Engineer: The target is an XRE family transcriptional regulator from Cyanophyceae, possibly one domain of it: MDMLLERKPLIRWKLRELMARKRVSIRKLAELTGMHRNSINHLRDFDVLPQVGAETLEKLCRALQCTPSDLIEYIPEPEEEQI

The starting antibody Fv, numbered sequentially along each chain, is: VH: QVQLQESGPGLVKPSETLSLTCTVSGGSSPGSIYVDGWIRQPPGKGLEWIGSISQSRTTYYNPSLKSRVTISVDTSKNQFSLKMNSMTAADTAVYYCARMELLEISPYGYYTHNAFVYWGQGTLVTVSS VL: QSALTQPPSVSGAPGQRVAISCTGSSANIGAGFYVHWYQQLPRTAPKLLIYGDSNRASGVPDRFSGSQSGTSASLVITGLQPEDEADYFCQSGDLRLSALVFGTGTKVTVL

Predicted structure:
Amino acid sequence: MDMLLERKPLIRWKLRELMARKRVSIRKLAELTGMHRNSINHLRDFDVLPQVGAETLEKLCRALQCTPSDLIEYIPEPEEEQI
Amino acid sequence: QVQLQESGPGLVKPSETLSLTCTVSGGSSPGSIYVDGWIRQPPGKGLEWIGSISQSRTTYYNPSLKSRVTISVDTSKNQFSLKMNSMTAADTAVYYCARMELLEISPYGYYTHNAFVYWGQGTLVTVSS
Amino acid sequence: QSALTQPPSVSGAPGQRVAISCTGSSANIGAGFYVHWYQQLPRTAPKLLIYGDSNRASGVPDRFSGSQSGTSASLVITGLQPEDEADYFCQSGDLRLSALVFGTGTKVTVL
Repeated sequence: MDMLLERKPLIRWKLRELMARKRVSIRKLAELTGMHRNSINHLRDFDVLPQVGAETLEKLCRALQCTPSDLIEYIPEPEEEQI
Repeated sequence: QVQLQESGPGLVKPSETLSLTCTVSGGSSPGSIYVDGWIRQPPGKGLEWIGSISQSRTTYYNPSLKSRVTISVDTSKNQFSLKMNSMTAADTAVYYCARMELLEISPYGYYTHNAFVYWGQGTLVTVSS
Repeated sequence: QSALTQPPSVSGAPGQRVAISCTGSSANIGAGFYVHWYQQLPRTAPKLLIYGDSNRASGVPDRFSGSQSGTSASLVITGLQPEDEADYFCQSGDLRLSALVFGTGTKVTVL
């Protein structure tokens, strides 16, 4: 196992960062989406893409006034130097 | 609680070989995964990773130093060691041993092994004639 | 030329907020390597402070927080205390150098 060059999964989930940037609390987002606070808290805790469907993405985007690309980021592998 | 302690000479003549030993006490739980390593810090300057050794004795060396460095382990003594040959004044630094242990990145169930969780106190090695 | 660049120093009064940047590249932070942060009090060994970008090590007060975006990372200290006066180093892996790399270091001064 090459422990030294361990990297993150390439797909990031950015709900936590987006909520912080827009100053939207778990309680407020639950109110805006109609989702339970426990579900919002659970989704917020991921940094990697969780199991999430189109309906949940629509609710989050509407509530946060954003697009899916604000919630999901691809970090491409560098084209140079392979290990 | 894991504790690390460096030992070895504090003064080395130019062109000679530095030999340091790190003694690990307090041990990790059986079955834990760790990698042990050496990091140095020239006085008033930053940190430089020298190399590491895994439980399976796989070695990893900073390519900038690889030609001069050997890291080994003696499991019977709970020790791992650094040898660095052809020392120069530029190698004067505080030398630390340190241990990387498995750290969980929740809620993903991912882990990282490249953070140094435990550090020795450091030992100053001066290269002078 | 360092792979991870930090400001040499930052300062703040007790109770204030300070931020320390760690500027990397597509070969390290931008390649998806986690960022770790170490605190080094005067004349002592470094101590792990933040690991995996944003996770506090055991015993670290919650006034310390870490984040990563793009090719850079940031350590923020809120409610600055006199005991926070130390050097702070970020750390990542680097594909180009085939090595673990440390940032240039930042001295935090409490005024």

Analyst: All structures and binding effects here are predicted by computation, not measured.

Engineer: What do VL N55R in CDR-L2 and VL S98Y in CDR-L3 do together?

Analyst: They are predicted to be neutral, so the starting design remains the incumbent. Neither design can be placed reliably on the target, leaving no contacts to interpret.

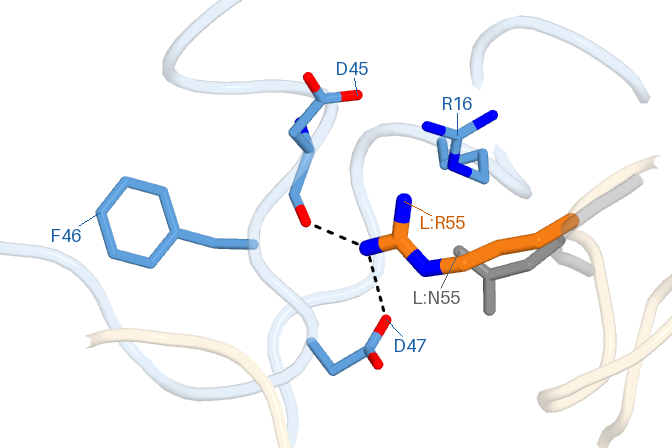
VL N55R near target Arg16, Asp45 and Asp47, with the old binder overlaid on the new pose (old side chain gray, new orange, target blue). In every panel, a dashed line is a polar contact in that particular model; the text counts only contacts that most of the models share.

Engineer: And VH Y108T, in CDR-H3?

Analyst: It ranks about level and is dropped. How the antibody sits is still uncertain.

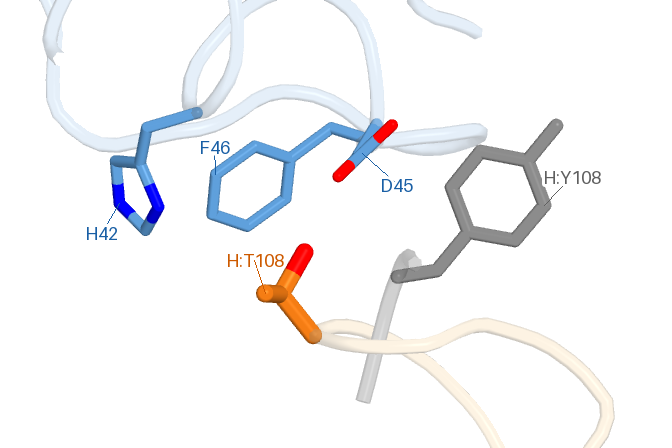
VH Y108T near target His42, Asp45 and Phe46, with the old binder overlaid on the new pose.

Engineer: What about VL S54D with VL N55R, both in CDR-L2?

Analyst: The pair is expected to enhance affinity and becomes the incumbent. A credible pose emerges, with VL Asp54 forming a salt bridge to target Arg16. VL Arg55 bridges to target Asp45 and Asp47 and hydrogen-bonds to the Asp45 backbone, though it lies near the like-charged Arg16. Adjacent opposite charges plausibly suit this mixed patch, but neither edit is tested alone.

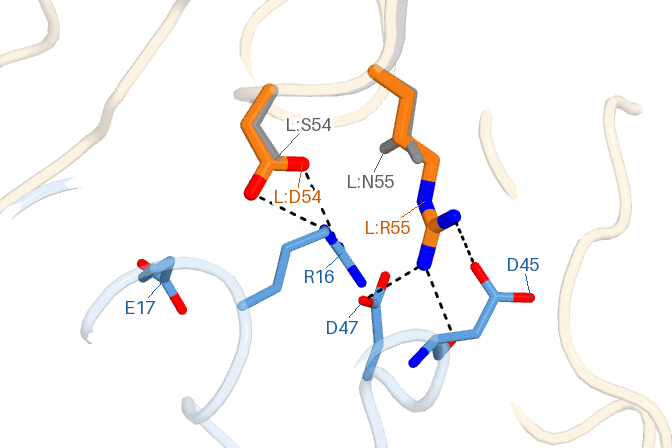
VL S54D and N55R near target Arg16, Asp45 and Asp47, with the old binder overlaid on the new pose.

Engineer: How does VH Y110P in CDR-H3 fare?

Analyst: It is predicted to weaken binding and is set aside. The tyrosine rests against target Val48, whereas proline finds no lasting contact. Proline's constrained backbone may also distort the loop.

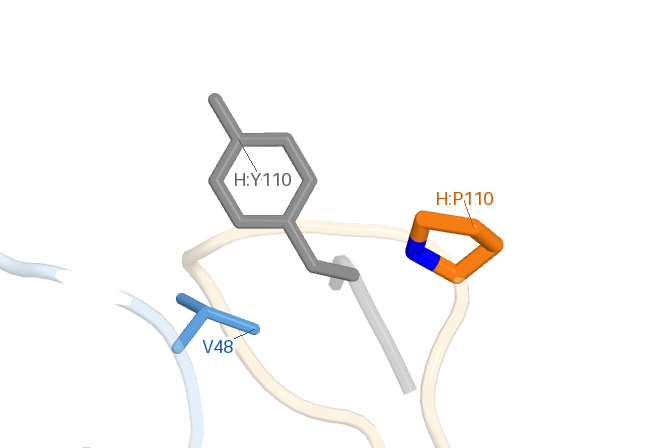
VH Y110P beside target Val48.

Engineer: Suppose we combine VH S52A in CDR-H2, VH P107A in CDR-H3, VL G32L in CDR-L1 and VL L100Q in CDR-L3?

Analyst: That variant ranks lower, so the incumbent stays. VH Ala107 loses proline's contact with target Phe46, while VH Ala52, like serine, only grazes target Leu4. VL Leu32 keeps the backbone hydrogen bond with target Lys8 and reaches target Ile75. VL Gln100 still lies against target Leu4 and adds a hydrogen bond to its backbone. These mixed changes identify no single cause.

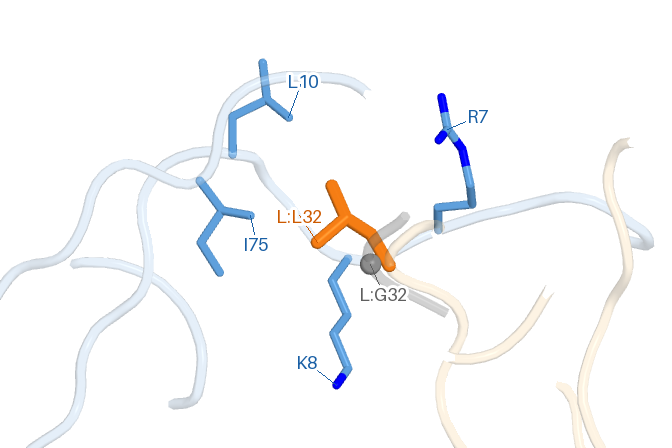
VL G32L among target Arg7, Lys8, Leu10 and Ile75.

Engineer: What of VH Y110F with VL D53L in CDR-L2?

Analyst: They are expected to reduce affinity sharply, and neither is kept. In the incumbent, VH Tyr110 meets target Val48 and VL Asp53 forms a salt bridge with target Lys8; the variant has no dependable pose. Losing the charge pair seems more disruptive than losing a hydroxyl, but the effects cannot be separated.

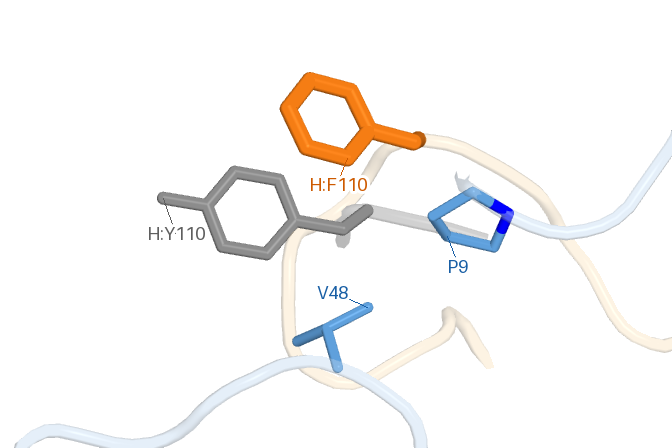
VH Y110F near target Pro9 and Val48, with the variant overlaid on the earlier pose.

Engineer: And shortening an acid in CDR-H3, with VH E101D?

Analyst: The prediction is neutral, and the incumbent stands. Glutamate only brushes target Met3, and aspartate has no steady partner. Elsewhere, VH Tyr111 gains packing with target Phe46 and VL Arg55 with target Asp45, while VH Ile33 leaves target Met3 and VH Tyr110 leaves target Val48. These shifts may cancel.

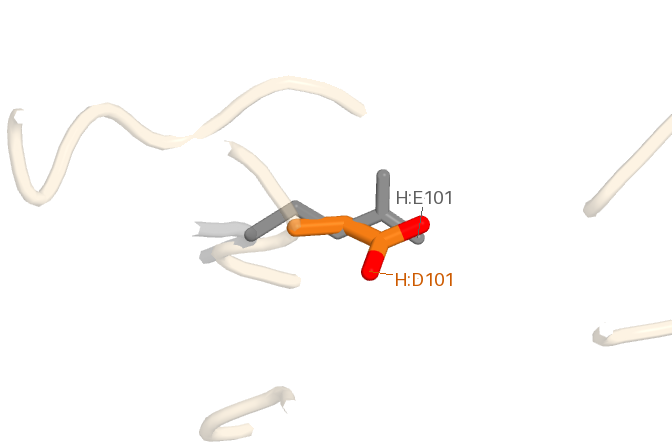
VH E101D, with the old binder overlaid on the new pose and no target residue close enough to draw.

Engineer: What does VL S26Y do in CDR-L1?

Analyst: It is predicted to strengthen binding and is carried forward. Serine scarcely reaches target Glu81, whereas tyrosine lies against target Pro78 and Gln82, probably because its broad ring spans the gap. VL Arg96 also gains contact with target Ile83. VH Tyr110 loses target Val48, suggesting that contact is dispensable.

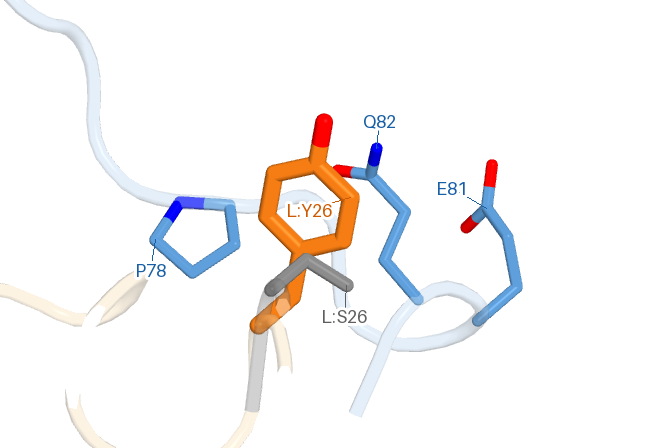
VL S26Y beside target Pro78, Glu81 and Gln82.

Engineer: How about VH M100I, L102R and G109S in CDR-H3, plus VL S98Y?

Analyst: This variant ranks higher and becomes the incumbent. VH Arg102 trades leucine's faint touch on target Met3 for a salt bridge with target Glu6. VL Tyr98 settles against target Leu5, where serine had no stable contact. VH Ile100 gives up methionine's packing with target Leu4, and VH Ser109 merely skims target Asp45 and Asp47. VH Asn114 shifts its hydrogen bond from the target's Met3 backbone to that of Leu4, and VH Tyr110 regains target Val48. The new charge pair and aromatic contact may both contribute.

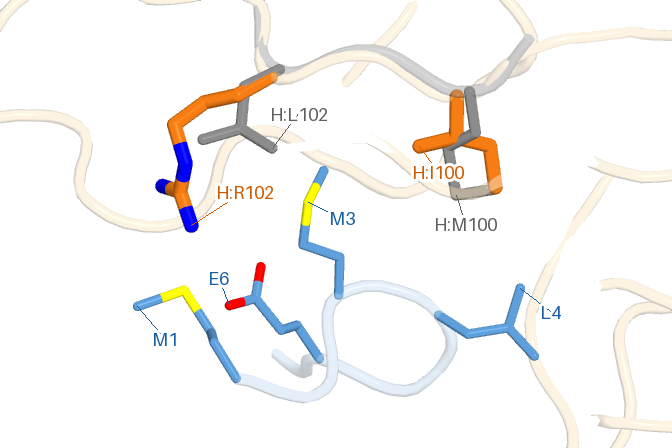
VH M100I and L102R near target Met3, Leu4 and Glu6.

Engineer: What happens with VL Y26R?

Analyst: Binding is predicted to weaken, so tyrosine stays. Its ring rests on target Gln82, while arginine makes only glancing contact with target Pro78, Gln82 and Ile83. Although VH Arg102 picks up target Met3, VL position 26 appears to prefer a ring to either serine or a flexible cation.

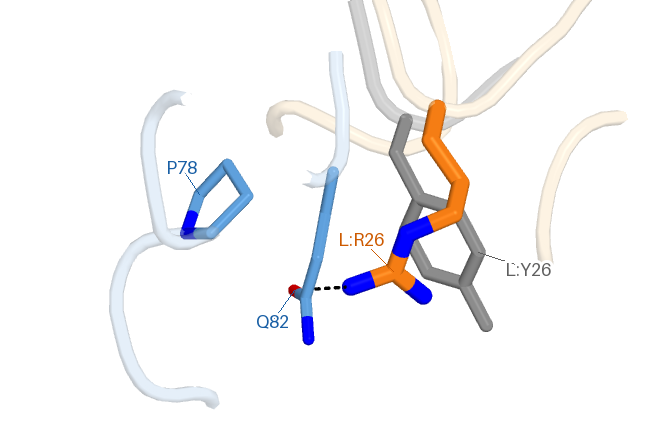
VL Y26R beside target Pro78 and Gln82.

Engineer: And VH Y108R and N114D in CDR-H3, with VL G32S and F33L in CDR-L1?

Analyst: The set is predicted to be strongly deleterious and is discarded. VH Asp114 loses asparagine's hydrogen bond and packing with target Leu4, and puts negative charge near target Glu6. VL Leu33 retains target Arg7 but loses phenylalanine's contacts with Leu5 and Glu6, and VL Tyr34 loses its hydrogen bond to target Asp47. Repulsion and lost packing may outweigh the gains: VH Arg108, still beside target His42 and Phe46, adds a salt bridge to target Asp45, and VL Ser32 hydrogen-bonds to target Arg12.

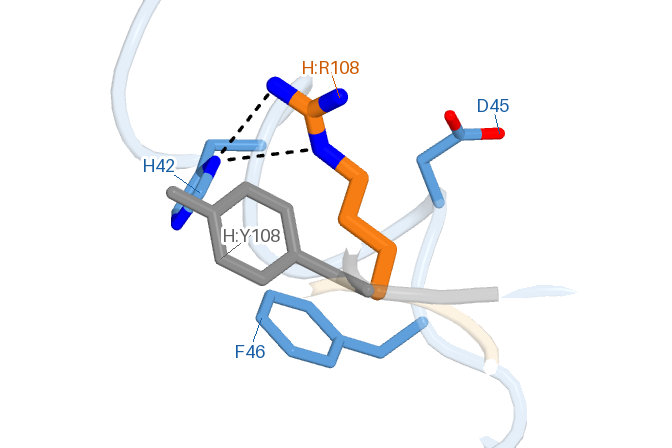
VH Y108R among target His42, Asp45 and Phe46.

Engineer: What about VL A31M, in CDR-L1?

Analyst: It ranks lower and is not kept. Methionine contacts target Arg7, Pro78 and Ile83, but alanine's backbone hydrogen bond to Arg7 disappears. So do the hydrogen bond from VH Tyr60 to target Asp2 and some packing at target Leu4 and Ile83. The extra bulk may nudge the wider interface out of place.

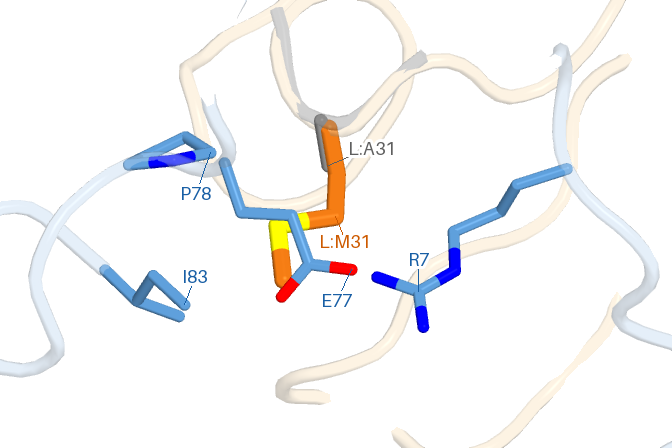
VL A31M near target Arg7, Pro78 and Ile83.

Engineer: How do VH Y60W in CDR-H2, VH Y108F and Y111F in CDR-H3, and VL R55Q fare?

Analyst: They are expected to reduce affinity greatly, so the incumbent holds. VL Gln55 forfeits arginine's salt bridges to target Asp45 and Asp47. VH Trp60 keeps the hydrogen bond to target Asp2 but packs only against Leu4. VH Phe108 loses target His42, and VH Phe111 loses target Pro9. The missing salt bridges are a plausible cause, though no edit is isolated.

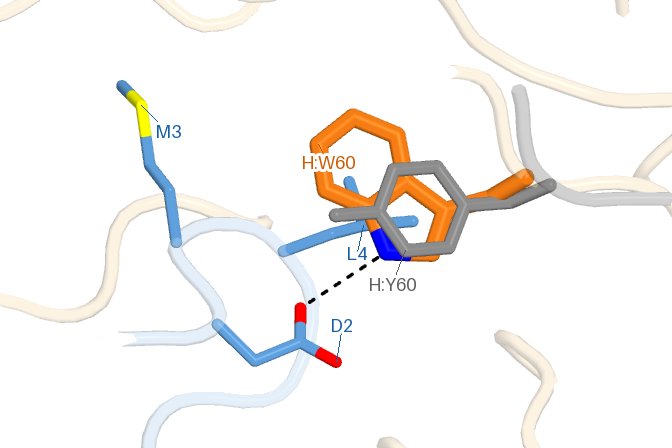
VH Y60W beside target Asp2, Met3 and Leu4.

Engineer: And VH Y111Q alone?

Analyst: Predicted affinity is essentially unchanged, and tyrosine stays. Glutamine gives up the ring's contact with target Pro9 and only brushes target Glu6, so that packing seems to matter little.

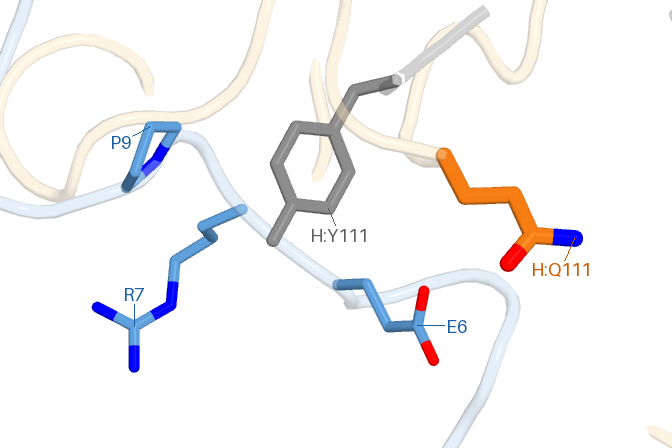
VH Y111Q near target Glu6, Arg7 and Pro9.

Engineer: What comes of VH S52I in CDR-H2, with VH E104Y, P107S and A115S in CDR-H3?

Analyst: The combination is predicted to be beneficial and becomes the incumbent. VH Ile52 nestles against target Met3, where serine only grazed Leu4. VH Tyr60 and Asn114 also engage Met3, and VL Phe33 gains target Leu4. In exchange, VH Ile33 leaves Met3, VH Trp49 leaves Leu4, and VH Tyr60 loses its hydrogen bond to target Asp2. Better hydrophobic enclosure of Met3 may explain the gain. The edited CDR-H3 positions have no persistent contacts before or after, but could act through loop shape.

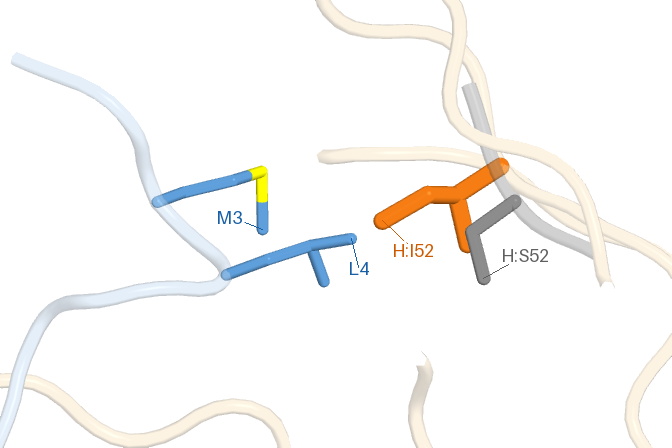
VH S52I beside target Met3 and Leu4.

Engineer: Which design is best overall?

Analyst: This incumbent, which ranks far higher than the start and has a confidently predicted interface: VH: QVQLQESGPGLVKPSETLSLTCTVSGGSSPGSIYVDGWIRQPPGKGLEWIGIISQSRTTYYNPSLKSRVTISVDTSKNQFSLKMNSMTAADTAVYYCARIERLYISSYSYYTHNSFVYWGQGTLVTVSS VL: QSALTQPPSVSGAPGQRVAISCTGSYANIGAGFYVHWYQQLPRTAPKLLIYGDDRRASGVPDRFSGSQSGTSASLVITGLQPEDEADYFCQSGDLRLYALVFGTGTKVTVL

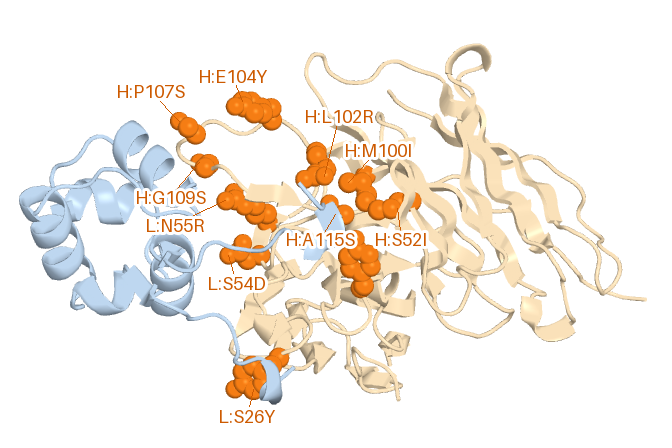
The whole final complex, with the target pale blue, the binder pale orange and side chains that differ from the start as orange spheres.

Engineer: So what does this target want from a binder?

Analyst: The predictions favor matched charges: acids at VL 53 and 54 for target Lys8 and Arg16, VL Arg55 for target Asp45 and Asp47, and VH Arg102 for target Glu6. They also favor hydrophobic and aromatic cover over target Met3, Leu4 and Leu5, supplied by VH Val35, Ile52 and Tyr60 and VL Phe33, Tyr98 and Leu100. Tyrosine suits VL 26, against target Pro78 and Gln82, and VH 108, against target His42 and Phe46. Hydrogen bonds join VL Gly32 and VH Asn114 to the target's backbone.

Single edits argue against proline at VH 110, arginine at VL 26 and methionine at VL 31. Grouped edits argue, less specifically, against removing the CDR-L2 charges, shrinking VL Phe33 or placing an acid near target Glu6. Added contacts appear unhelpful when they cost established ones elsewhere.